Researcher: The starting design is an antibody Fv against FAD synthase (ribL) from Halorubrum lacusprofundi.

Target: MTRVVAQGTFDLLHPGHVHYLEDAATYGDELHAIVARRTNVTHKPAPILCAEQRRDMVAALTAVDEAHLGHPEDVFVPIQRLDPDVIVLGFDQHHDEADIAAALAERGIDCRVERASGRDPRYEDELLSSGDIVDRILKQRGSDCDGAREGQR

Starting design: VH: EVQLVQSGAEVKKPGESLKISCKGSGYSFTTYWIGWVRQMPGKGLEWMGFIFPALSDTKYSPSFQGQVTISADKSISTAYLQWSSLKASDTAMYYCAKPWQFGDQYPFDYWGQGTLVTVSS VL: DIVMTQSPDSLAVSLGERATINCKSSKSILSSDQNKNYLAWYQQKPGQPPKLLIYWASTLESGVPDRFSGSGSGTDFTLTISSLQAEDVAVYYCQQYYRLPHTFGQGTKVEIK

Predicted complex (target, then binder):
Amino acid sequence: MTRVVAQGTFDLLHPGHVHYLEDAATYGDELHAIVARRTNVTHKPAPILCAEQRRDMVAALTAVDEAHLGHPEDVFVPIQRLDPDVIVLGFDQHHDEADIAAALAERGIDCRVERASGRDPRYEDELLSSGDIVDRILKQRGSDCDGAREGQR
Amino acid sequence: EVQLVQSGAEVKKPGESLKISCKGSGYSFTTYWIGWVRQMPGKGLEWMGFIFPALSDTKYSPSFQGQVTISADKSISTAYLQWSSLKASDTAMYYCAKPWQFGDQYPFDYWGQGTLVTVSS
Amino acid sequence: DIVMTQSPDSLAVSLGERATINCKSSKSILSSDQNKNYLAWYQQKPGQPPKLLIYWASTLESGVPDRFSGSGSGTDFTLTISSLQAEDVAVYYCQQYYRLPHTFGQGTKVEIK
């Protein structure tokens, strides 16, 4: 059975996430999504939703066979658990496919590394990132909530 | 050398609880699945389930879901198989085994010596 | 669940003769992308745990005598012992590891005729 892994934060789900997971699913028979822990999201703002909720939302997508929480300290542990045949990187992920493949090989994981296609906007005013969704919320609702609830998150 | 050493034989009565153990050494215990396999007297091998110790992640065969508990203690490299209330039909040899590679799509290259559990009134 | 069915249930073979054991899976266990069959064969002698003989349907485990061979693909598999030795008296099991739950065949007992 060809097992595929996709990994990401998957905070506020948007069509870019769905496209990534659907494209990743085409690489094999079974798609596993690894949802990053808050402690491992260091290159961008902390996610709005807790990891368990993000995992559950991803697990509900038709393209996803199973969703998993990442490891709080070692990102390779969930990959060892699954031993995937293919890892599919997101379109905009910074990592080089060859560097990821080499890091996996050093850990005894024989895995092909691929990259998903990008998704162009299909609708007027479509939001394709969690950041854009947050910005829209703050623009439309932020003044109603700023003083009352911000310190309680 | 890779070794899986199981706890000793048990003689029990129906309704009693039991926890048997499997200690792994000579490999990275927490990053390999470890499985439990039942063999009833004179019968074949039955896969009961797996645990991935680093994540305390368990998978059960449907035939054994809710019938036993698989657990592990990473600090002592030990996996467990546990019954809350034994039945006479639980009389069997129980093996622990590990896959030869990471992930759950590999055969078992190392097996424990087995733990005989006898449940009789 | 993928059901594994072995035949025969028992087999009596003269020393030095060929023994053949068949295993059928209820679904294909071939990964065509990797060209691998997720099938293993185990030998179990009385009072001992099982021993891995063959994996990927046809690859011998280290230390296994070359009189053992595996063949087949998809749903039909065969274990062959080309020249039966006395120490080969055992029960042989096939196993699929393609998907969970992993399942074993019911076993084939091999005896000296």
């Amino acid at each position: 059975m060809t097992r595929v892994v996709a990994q990401g934060t998957f905070d506020l789900l948007h069509p870019g996430h769905v496209h990534y997971l659907e494209d990743a699913a085409t690489y094999g028979d079974e798609l596993h999504a690894i949802v990053a822990r808050r402690t491992n999201v260091t290159h961008k703002p902390a996610p709005i939703l807790c990891a368990e909720q993000r995992r559950d939302m991803v697990a509900a997508l038709t393209a996803v066979d199973e969703a998993h929480l990442g490891h709080p300290e070692d990102v390779f542990v969930p990959i060892q658990r699954l031993d995937p045949d293919v890892i599919v990187l997101g379109f905009d992920q910074h990592h080089d496919e060859a560097d990821i493949a080499a890091a996996l090989a050093e850990r005894g994981i024989d895995c092909r590394v691929e990259r998903a296609s990008g998704r162009d906007p299909r609708y007027e005013d479509e939001l394709l990132s969690s950041g854009d969704i947050v910005d829209r919320i703050l623009k439309q609702r932020g003044s109603d909530c700023d003083g009352a609830r911000e310190g309680q998150r | 050398e890779v070794q899986l050493v199981q706890s000793g034989a048990e003689v029990k009565k129906p309704g009693e609880s039991l926890k048997i153990s499997c200690k792994g050494s000579g490999y990275s215990f927490t990053t390999y699945w470890i499985g439990w396999v039942r063999q009833m007297p004179g019968k074949g091998l039955e896969w009961m389930g797996f645990i991935f110790p680093a994540l305390s992640d368990t998978k059960y065969s449907p035939s054994f879901q809710g019938q036993v508990t698989i657990s592990a203690d990473k600090s002592i490299s030990t996996a467990y198989l546990q019954w809350s209330s034994l039945k006479a039909s639980d009389t069997a040899m129980y093996y622990c085994a590990k896959p030869w590679q990471f992930g759950d799509q590999y055969p078992f290259d190392y097996w424990g010596q087995g733990t005989l559990v006898t449940v009789s009134s | 669940d993928i059901v594994m069915t072995q035949s025969p249930d028992s087999l009596a073979v003269s020393l030095g003769e060929r023994a053949t054991i068949n295993c059928k899976s209820s679904k294909s266990i071939l990964s065509s992308d990797q060209n691998k069959n997720y099938l293993a064969w185990y030998q179990q002698k009385p009072g001992q745990p099982p021993k891995l003989l063959i994996y990927w349907a046809s690859t011998l485990e280290s230390g296994v005598p070359d009189r053992f061979s595996g063949s087949g693909s998809g749903t039909d598999f065969t274990l062959t012992i080309s020249s039966l030795q006395a120490e080969d008296v055992a029960v042989y099991y096939c196993q699929q590891y393609y998907r969970l739950p992993h399942t074993f065949g019911q076993g084939t007992k091999v005896e000296i005729k």

How does it sit?

Modeller: All structures and binding outcomes here are computed, not measured. Numbering runs sequentially along each chain. VH W33, F52, L55 and D57 gather around target R81, on a helix that also carries V77 and Q80. CDR-H3 reaches target Q80, D83 and R3, while VL meets M1, T2 and D85. This design is our first template.

Researcher: The first candidate combines VH Q101->K and VL Y98->V. Q101, in CDR-H3, grazes target D83 and G108; Y98, in CDR-L3, rests on target M1. Does binding improve over the template?

Modeller: No, predicted binding is on a par, so the template stays. K101 forms a salt bridge with target D83 and a hydrogen bond to the G108 backbone, and V98 still touches target M1. The new bonds may add little, or the smaller valine may offset them.

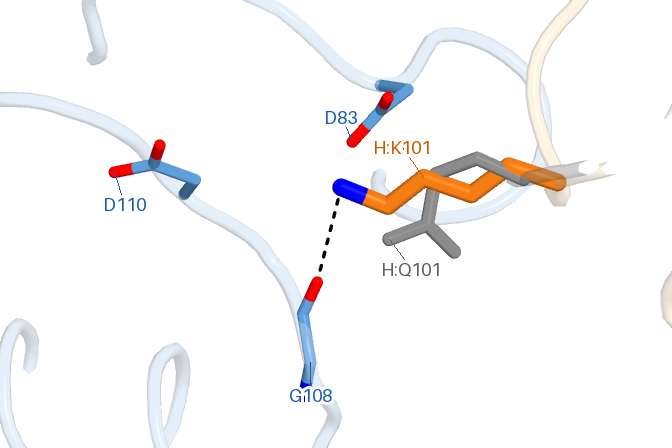
VH Q101->K, with the old side chain gray, the new one orange, and target D83, G108 and D110 blue. Each close-up shows one of several predicted models, with close polar atoms joined by dashes; the text counts only contacts that most of the models share.

Researcher: VH G103 shares a backbone hydrogen bond with target Q80, and VH D104 pairs with target R3. Is a candidate with G103->S and D104->W going to bind worse?

Modeller: Yes, far worse in the prediction, with no reliable pose. Crowding at the glycine or loss of the salt bridge could be responsible.

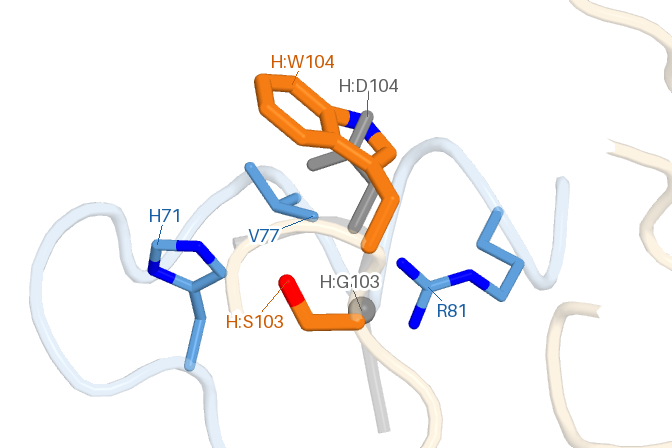
VH G103->S and D104->W with target H71, V77 and R81, the old binder overlaid on the new pose.

Researcher: VH T31, in CDR-H1, lies against target Q80, and VH Q101 only brushes target D83 and G108. Would T31->L with Q101->R disrupt binding?

Modeller: No, predicted binding is greatly enhanced, and this becomes the template. L31 touches target V77. R101 lies against target D83, forms a salt bridge with it and hydrogen bonds to the G108 backbone. Arginine's broad, positive tip plausibly suits this acidic spot, but lysine makes similar bonds, and the leucine may share the credit.

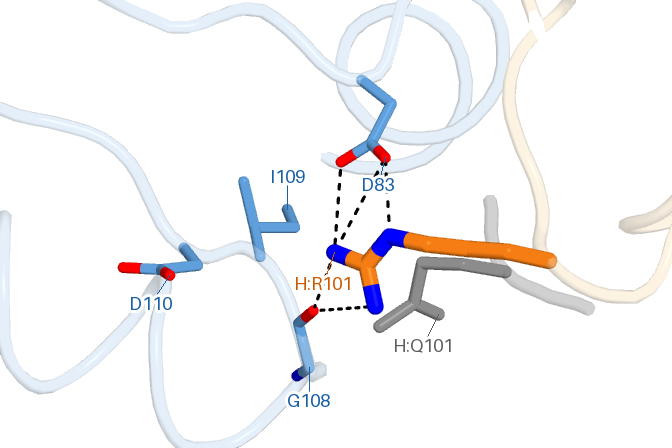
VH Q101->R with target D83, G108, I109 and D110.

Researcher: VH D104 now pairs with both target R3 and R81. Does D104->E impair binding?

Modeller: Yes, modelled binding is severely impaired, and no dependable pose emerges. The charge is unchanged, so the extra methylene probably misplaces the carboxylate or strains the loop.

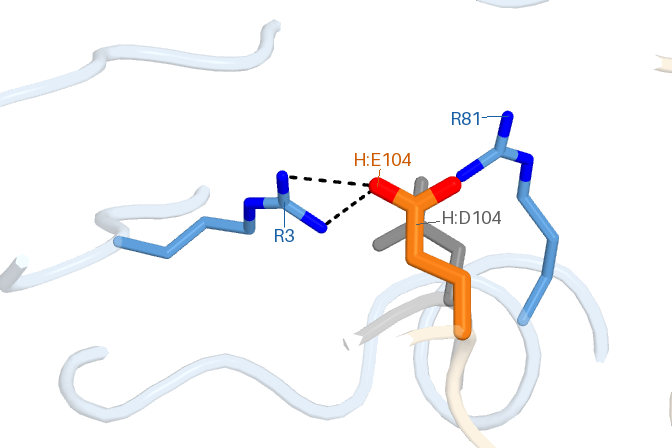
VH D104->E with target R3 and R81.

Researcher: VH W33, in CDR-H1, presses against target R81 and hydrogen bonds to its backbone. Does W33->Q improve on the template?

Modeller: No, predicted binding declines sharply, leaving the pose uncertain. Glutamine can donate a hydrogen bond, but likely cannot replace the broad ring against the arginine.

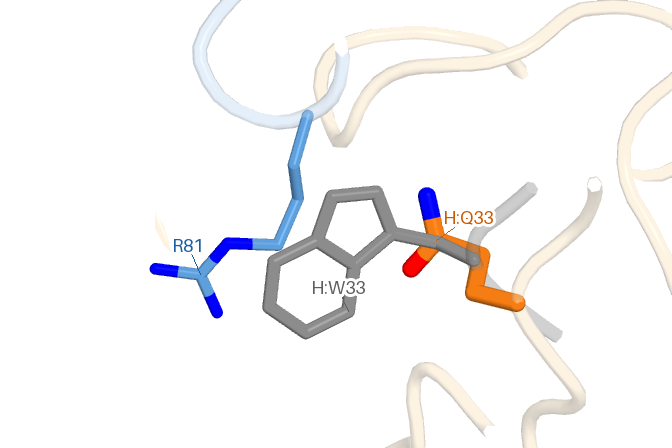
VH W33->Q with target R81.

Researcher: In the template, VH Q105 of CDR-H3 leans on target R3. Is the Q105->R candidate going to bind worse?

Modeller: No, it is predicted to bind slightly better and becomes the template. R105 forms a salt bridge with target D85 and hydrogen bonds to the backbones of M1 and D83. It still lies against target R3, whose like charge may limit the gain.

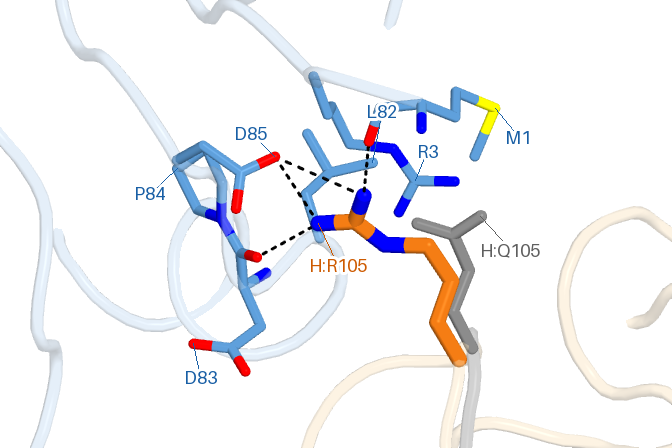
VH Q105->R with target M1, R3, D83 and D85.

Researcher: VH F52, in CDR-H2, sits against target V77 and R81. Would F52->W disrupt binding?

Modeller: Yes, computed binding is badly disrupted, with no trustworthy placement. The larger ring probably does not fit against the helix.

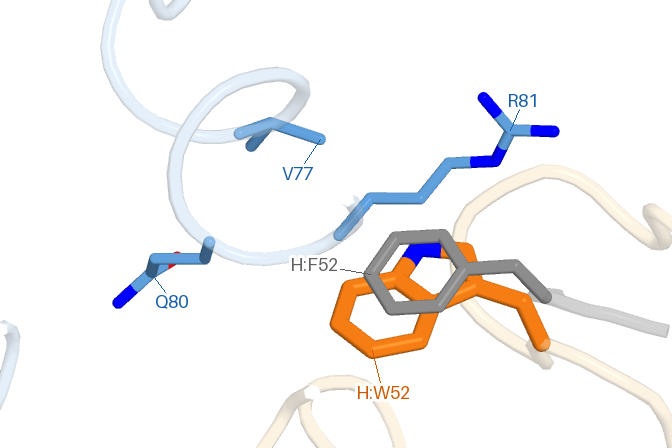
VH F52->W with target V77, Q80 and R81.

Researcher: VH G103 holds target Q80 backbone to backbone. Does G103->Y alone impair binding?

Modeller: Yes, heavily, according to the prediction, and the pose is unresolved. Both candidates that replace this glycine fare poorly, suggesting that the close backbone approach leaves no room for a side chain or needs glycine's flexibility.

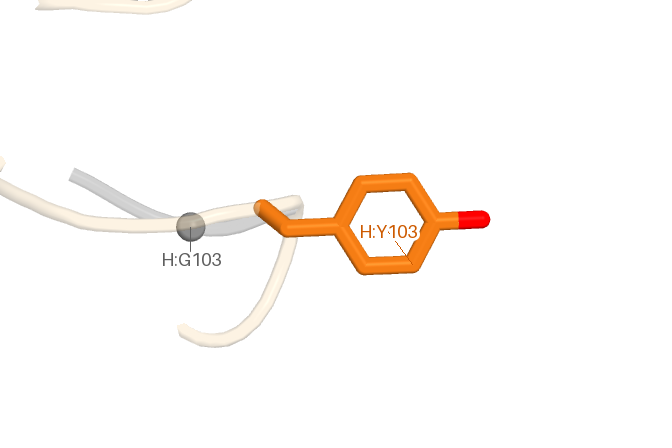
VH G103->Y, the old binder overlaid on the new pose, with no target residue near enough to draw.

Researcher: VH L55, in CDR-H2, touches target H71, V77, P78 and R81. VL D33, in CDR-L1, hydrogen bonds to target T2 near the like-charged D29. Do VH L55->E and VL D33->N improve binding?

Modeller: No, predicted binding declines. N33 keeps the bond to target T2. E55 gains a salt bridge with target R81 but leaves H71, and VH D104 loses its own bridge to that arginine. Glutamate may fit less well than leucine, though the contacts do not clearly explain the decline.

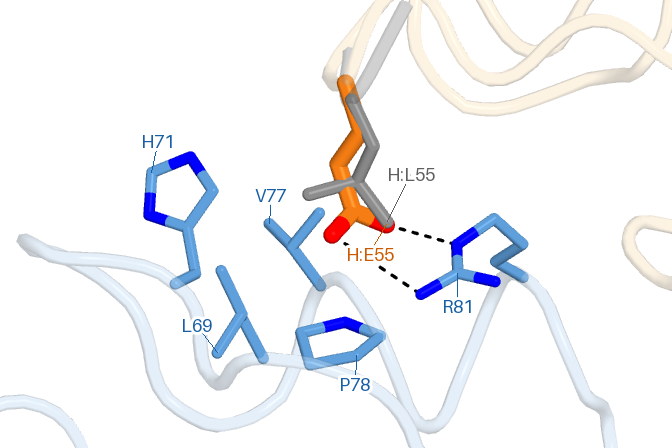
VH L55->E with target H71, V77, P78 and R81.

Researcher: Near that same leucine, VH D57 forms a salt bridge with target R81. Is a candidate with VH L55->S and D57->Y going to bind worse?

Modeller: Yes, it is expected to bind worse. S55 hardly reaches the target, while Y57 hydrogen bonds to target E66 and rests on R81. That arginine loses its bridges to VH 57 and 104, and VH G103 loses its backbone bond. Thinner packing and lost charge pairing may both contribute.

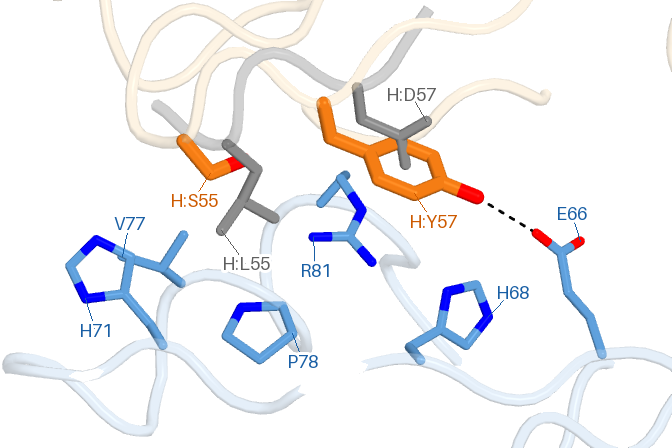
VH L55->S and D57->Y with target E66, H71, V77 and R81.

Researcher: VH L55 still covers target H71, V77, P78 and R81, and VH K59 pairs with target E66 close to the positive R81. Would L55->D with K59->R disrupt binding?

Modeller: No, the pair enhances predicted binding and enters the template. D55 touches target V77 and forms a salt bridge with R81, while R59 keeps the lysine's contacts. VH A54 gains a backbone hydrogen bond to target H71 and contact with V77, although VH D104 loses its bridge to target R81. The short aspartate may let CDR-H2 settle closer than glutamate does, but neither edit is seen alone.

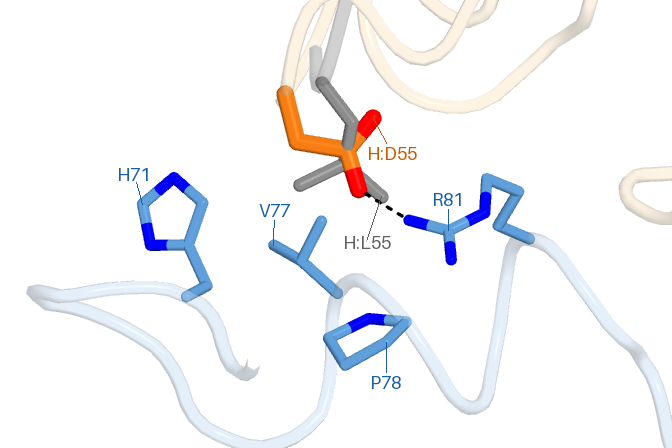
VH L55->D with target H71, V77, P78 and R81.

Researcher: VH D55 now meets target V77 and R81, and VH R59 pairs with target E66. Does D55->W with R59->K impair binding?

Modeller: Yes, modelled binding is greatly impaired. W55 lies against target G70, H71 and P78, with no bridge to R81, and VH A54 loses its contacts. K59 still pairs with target E66, so I suspect the bulky tryptophan, without excluding the lysine.

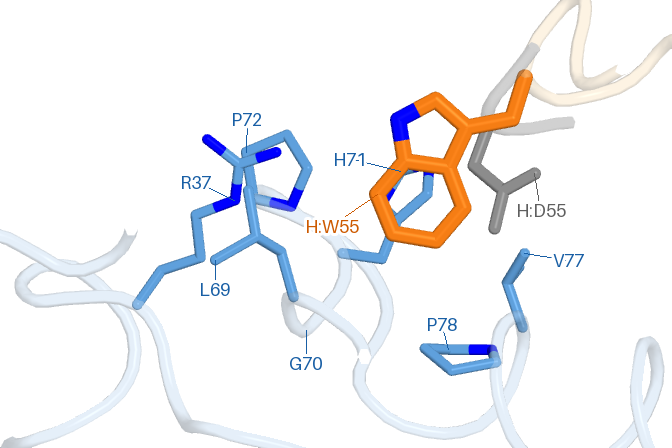
VH D55->W with target G70, H71, V77 and P78.

Researcher: VH F102, in CDR-H3, nestles among target Q80, D83, G108 and I109. VL R99, in CDR-L3, pairs with target E30. Do VH F102->N and VL R99->I improve on the template?

Modeller: No, predicted binding falls steeply, and no convincing pose remains. An aromatic contact and a salt bridge are removed together, and either could matter.

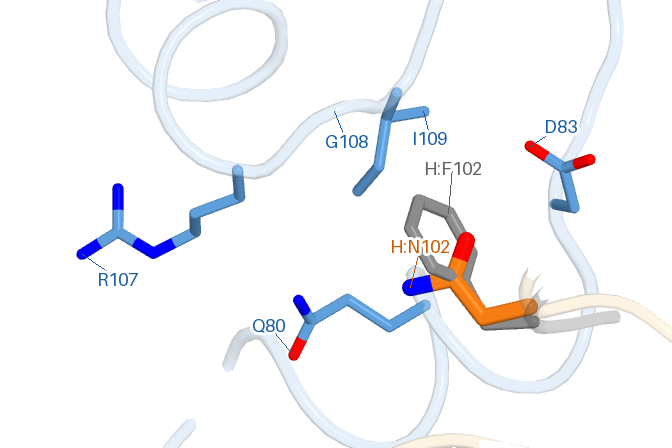
VH F102->N with target Q80, D83, G108 and I109.

Researcher: With VH D55 bridging to target R81 and VH R59 to target E66, is a candidate with D55->N and R59->K going to bind worse?

Modeller: Yes, far worse by prediction. K59 keeps its bridge, but N55 only skims target R81, VH A54 loses its contacts, and VH F102 leaves target Q80. Asparagine is about aspartate's size, which points to charge, though the return to lysine may also cost something.

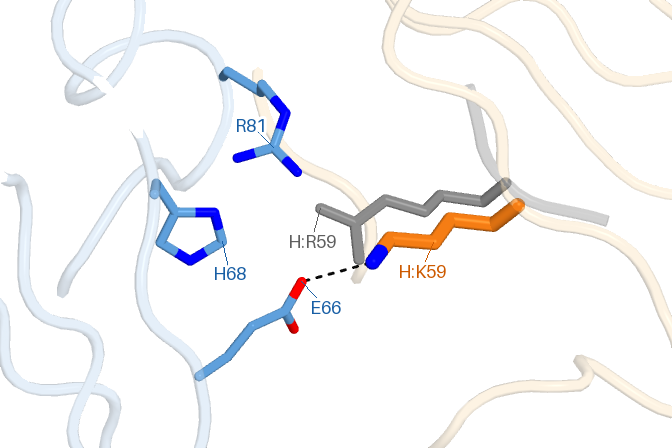
VH R59->K with target E66, H68 and R81.

Researcher: Which design comes out best overall?

Modeller: The template carrying VH T31->L, L55->D, K59->R, Q101->R and Q105->R, with VL unchanged. It is predicted to bind far better than the start, and its interface is modelled with confidence.

Final design: VH: EVQLVQSGAEVKKPGESLKISCKGSGYSFTLYWIGWVRQMPGKGLEWMGFIFPADSDTRYSPSFQGQVTISADKSISTAYLQWSSLKASDTAMYYCAKPWRFGDRYPFDYWGQGTLVTVSS VL: DIVMTQSPDSLAVSLGERATINCKSSKSILSSDQNKNYLAWYQQKPGQPPKLLIYWASTLESGVPDRFSGSGSGTDFTLTISSLQAEDVAVYYCQQYYRLPHTFGQGTKVEIK

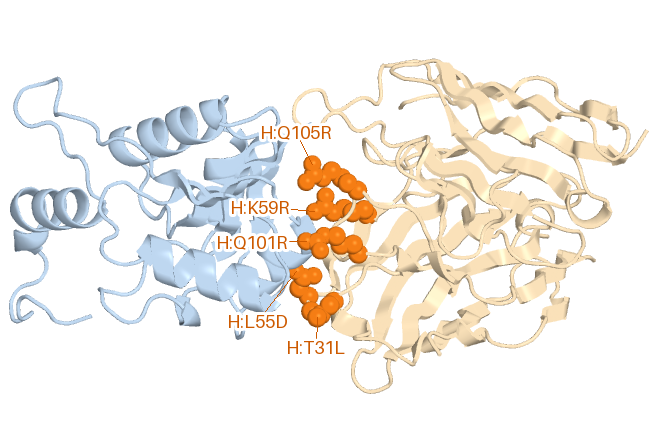
The final complex, with the target pale blue, the binder pale orange and side chains that differ from the start as orange spheres.

Researcher: What does this target want from a binder?

Modeller: The predictions favor surrounding target R81 with aromatic rings at VH W33 and F52 and short acids at VH D55 and D57, with VH R59 reaching target E66. In CDR-H3 they favor R101 and R105 facing target D83 and D85, the F102 ring for packing, glycine at 103 for the backbone bond, and aspartate at 104 for target R3. VL adds contacts with target M1, T2, E30 and D85. The gains from VH L31 with R101, and D55 with R59, are supported only as pairs.

They argue against extra bulk at VH 52 or 103, a longer acid at 104, and losing the ring at 33. Paired edits also caution against glutamate, serine, tryptophan or asparagine at VH 55, and against giving up VH F102 and VL R99 together. Matching the target's charges appears to help only when the side chain's length and shape also fit.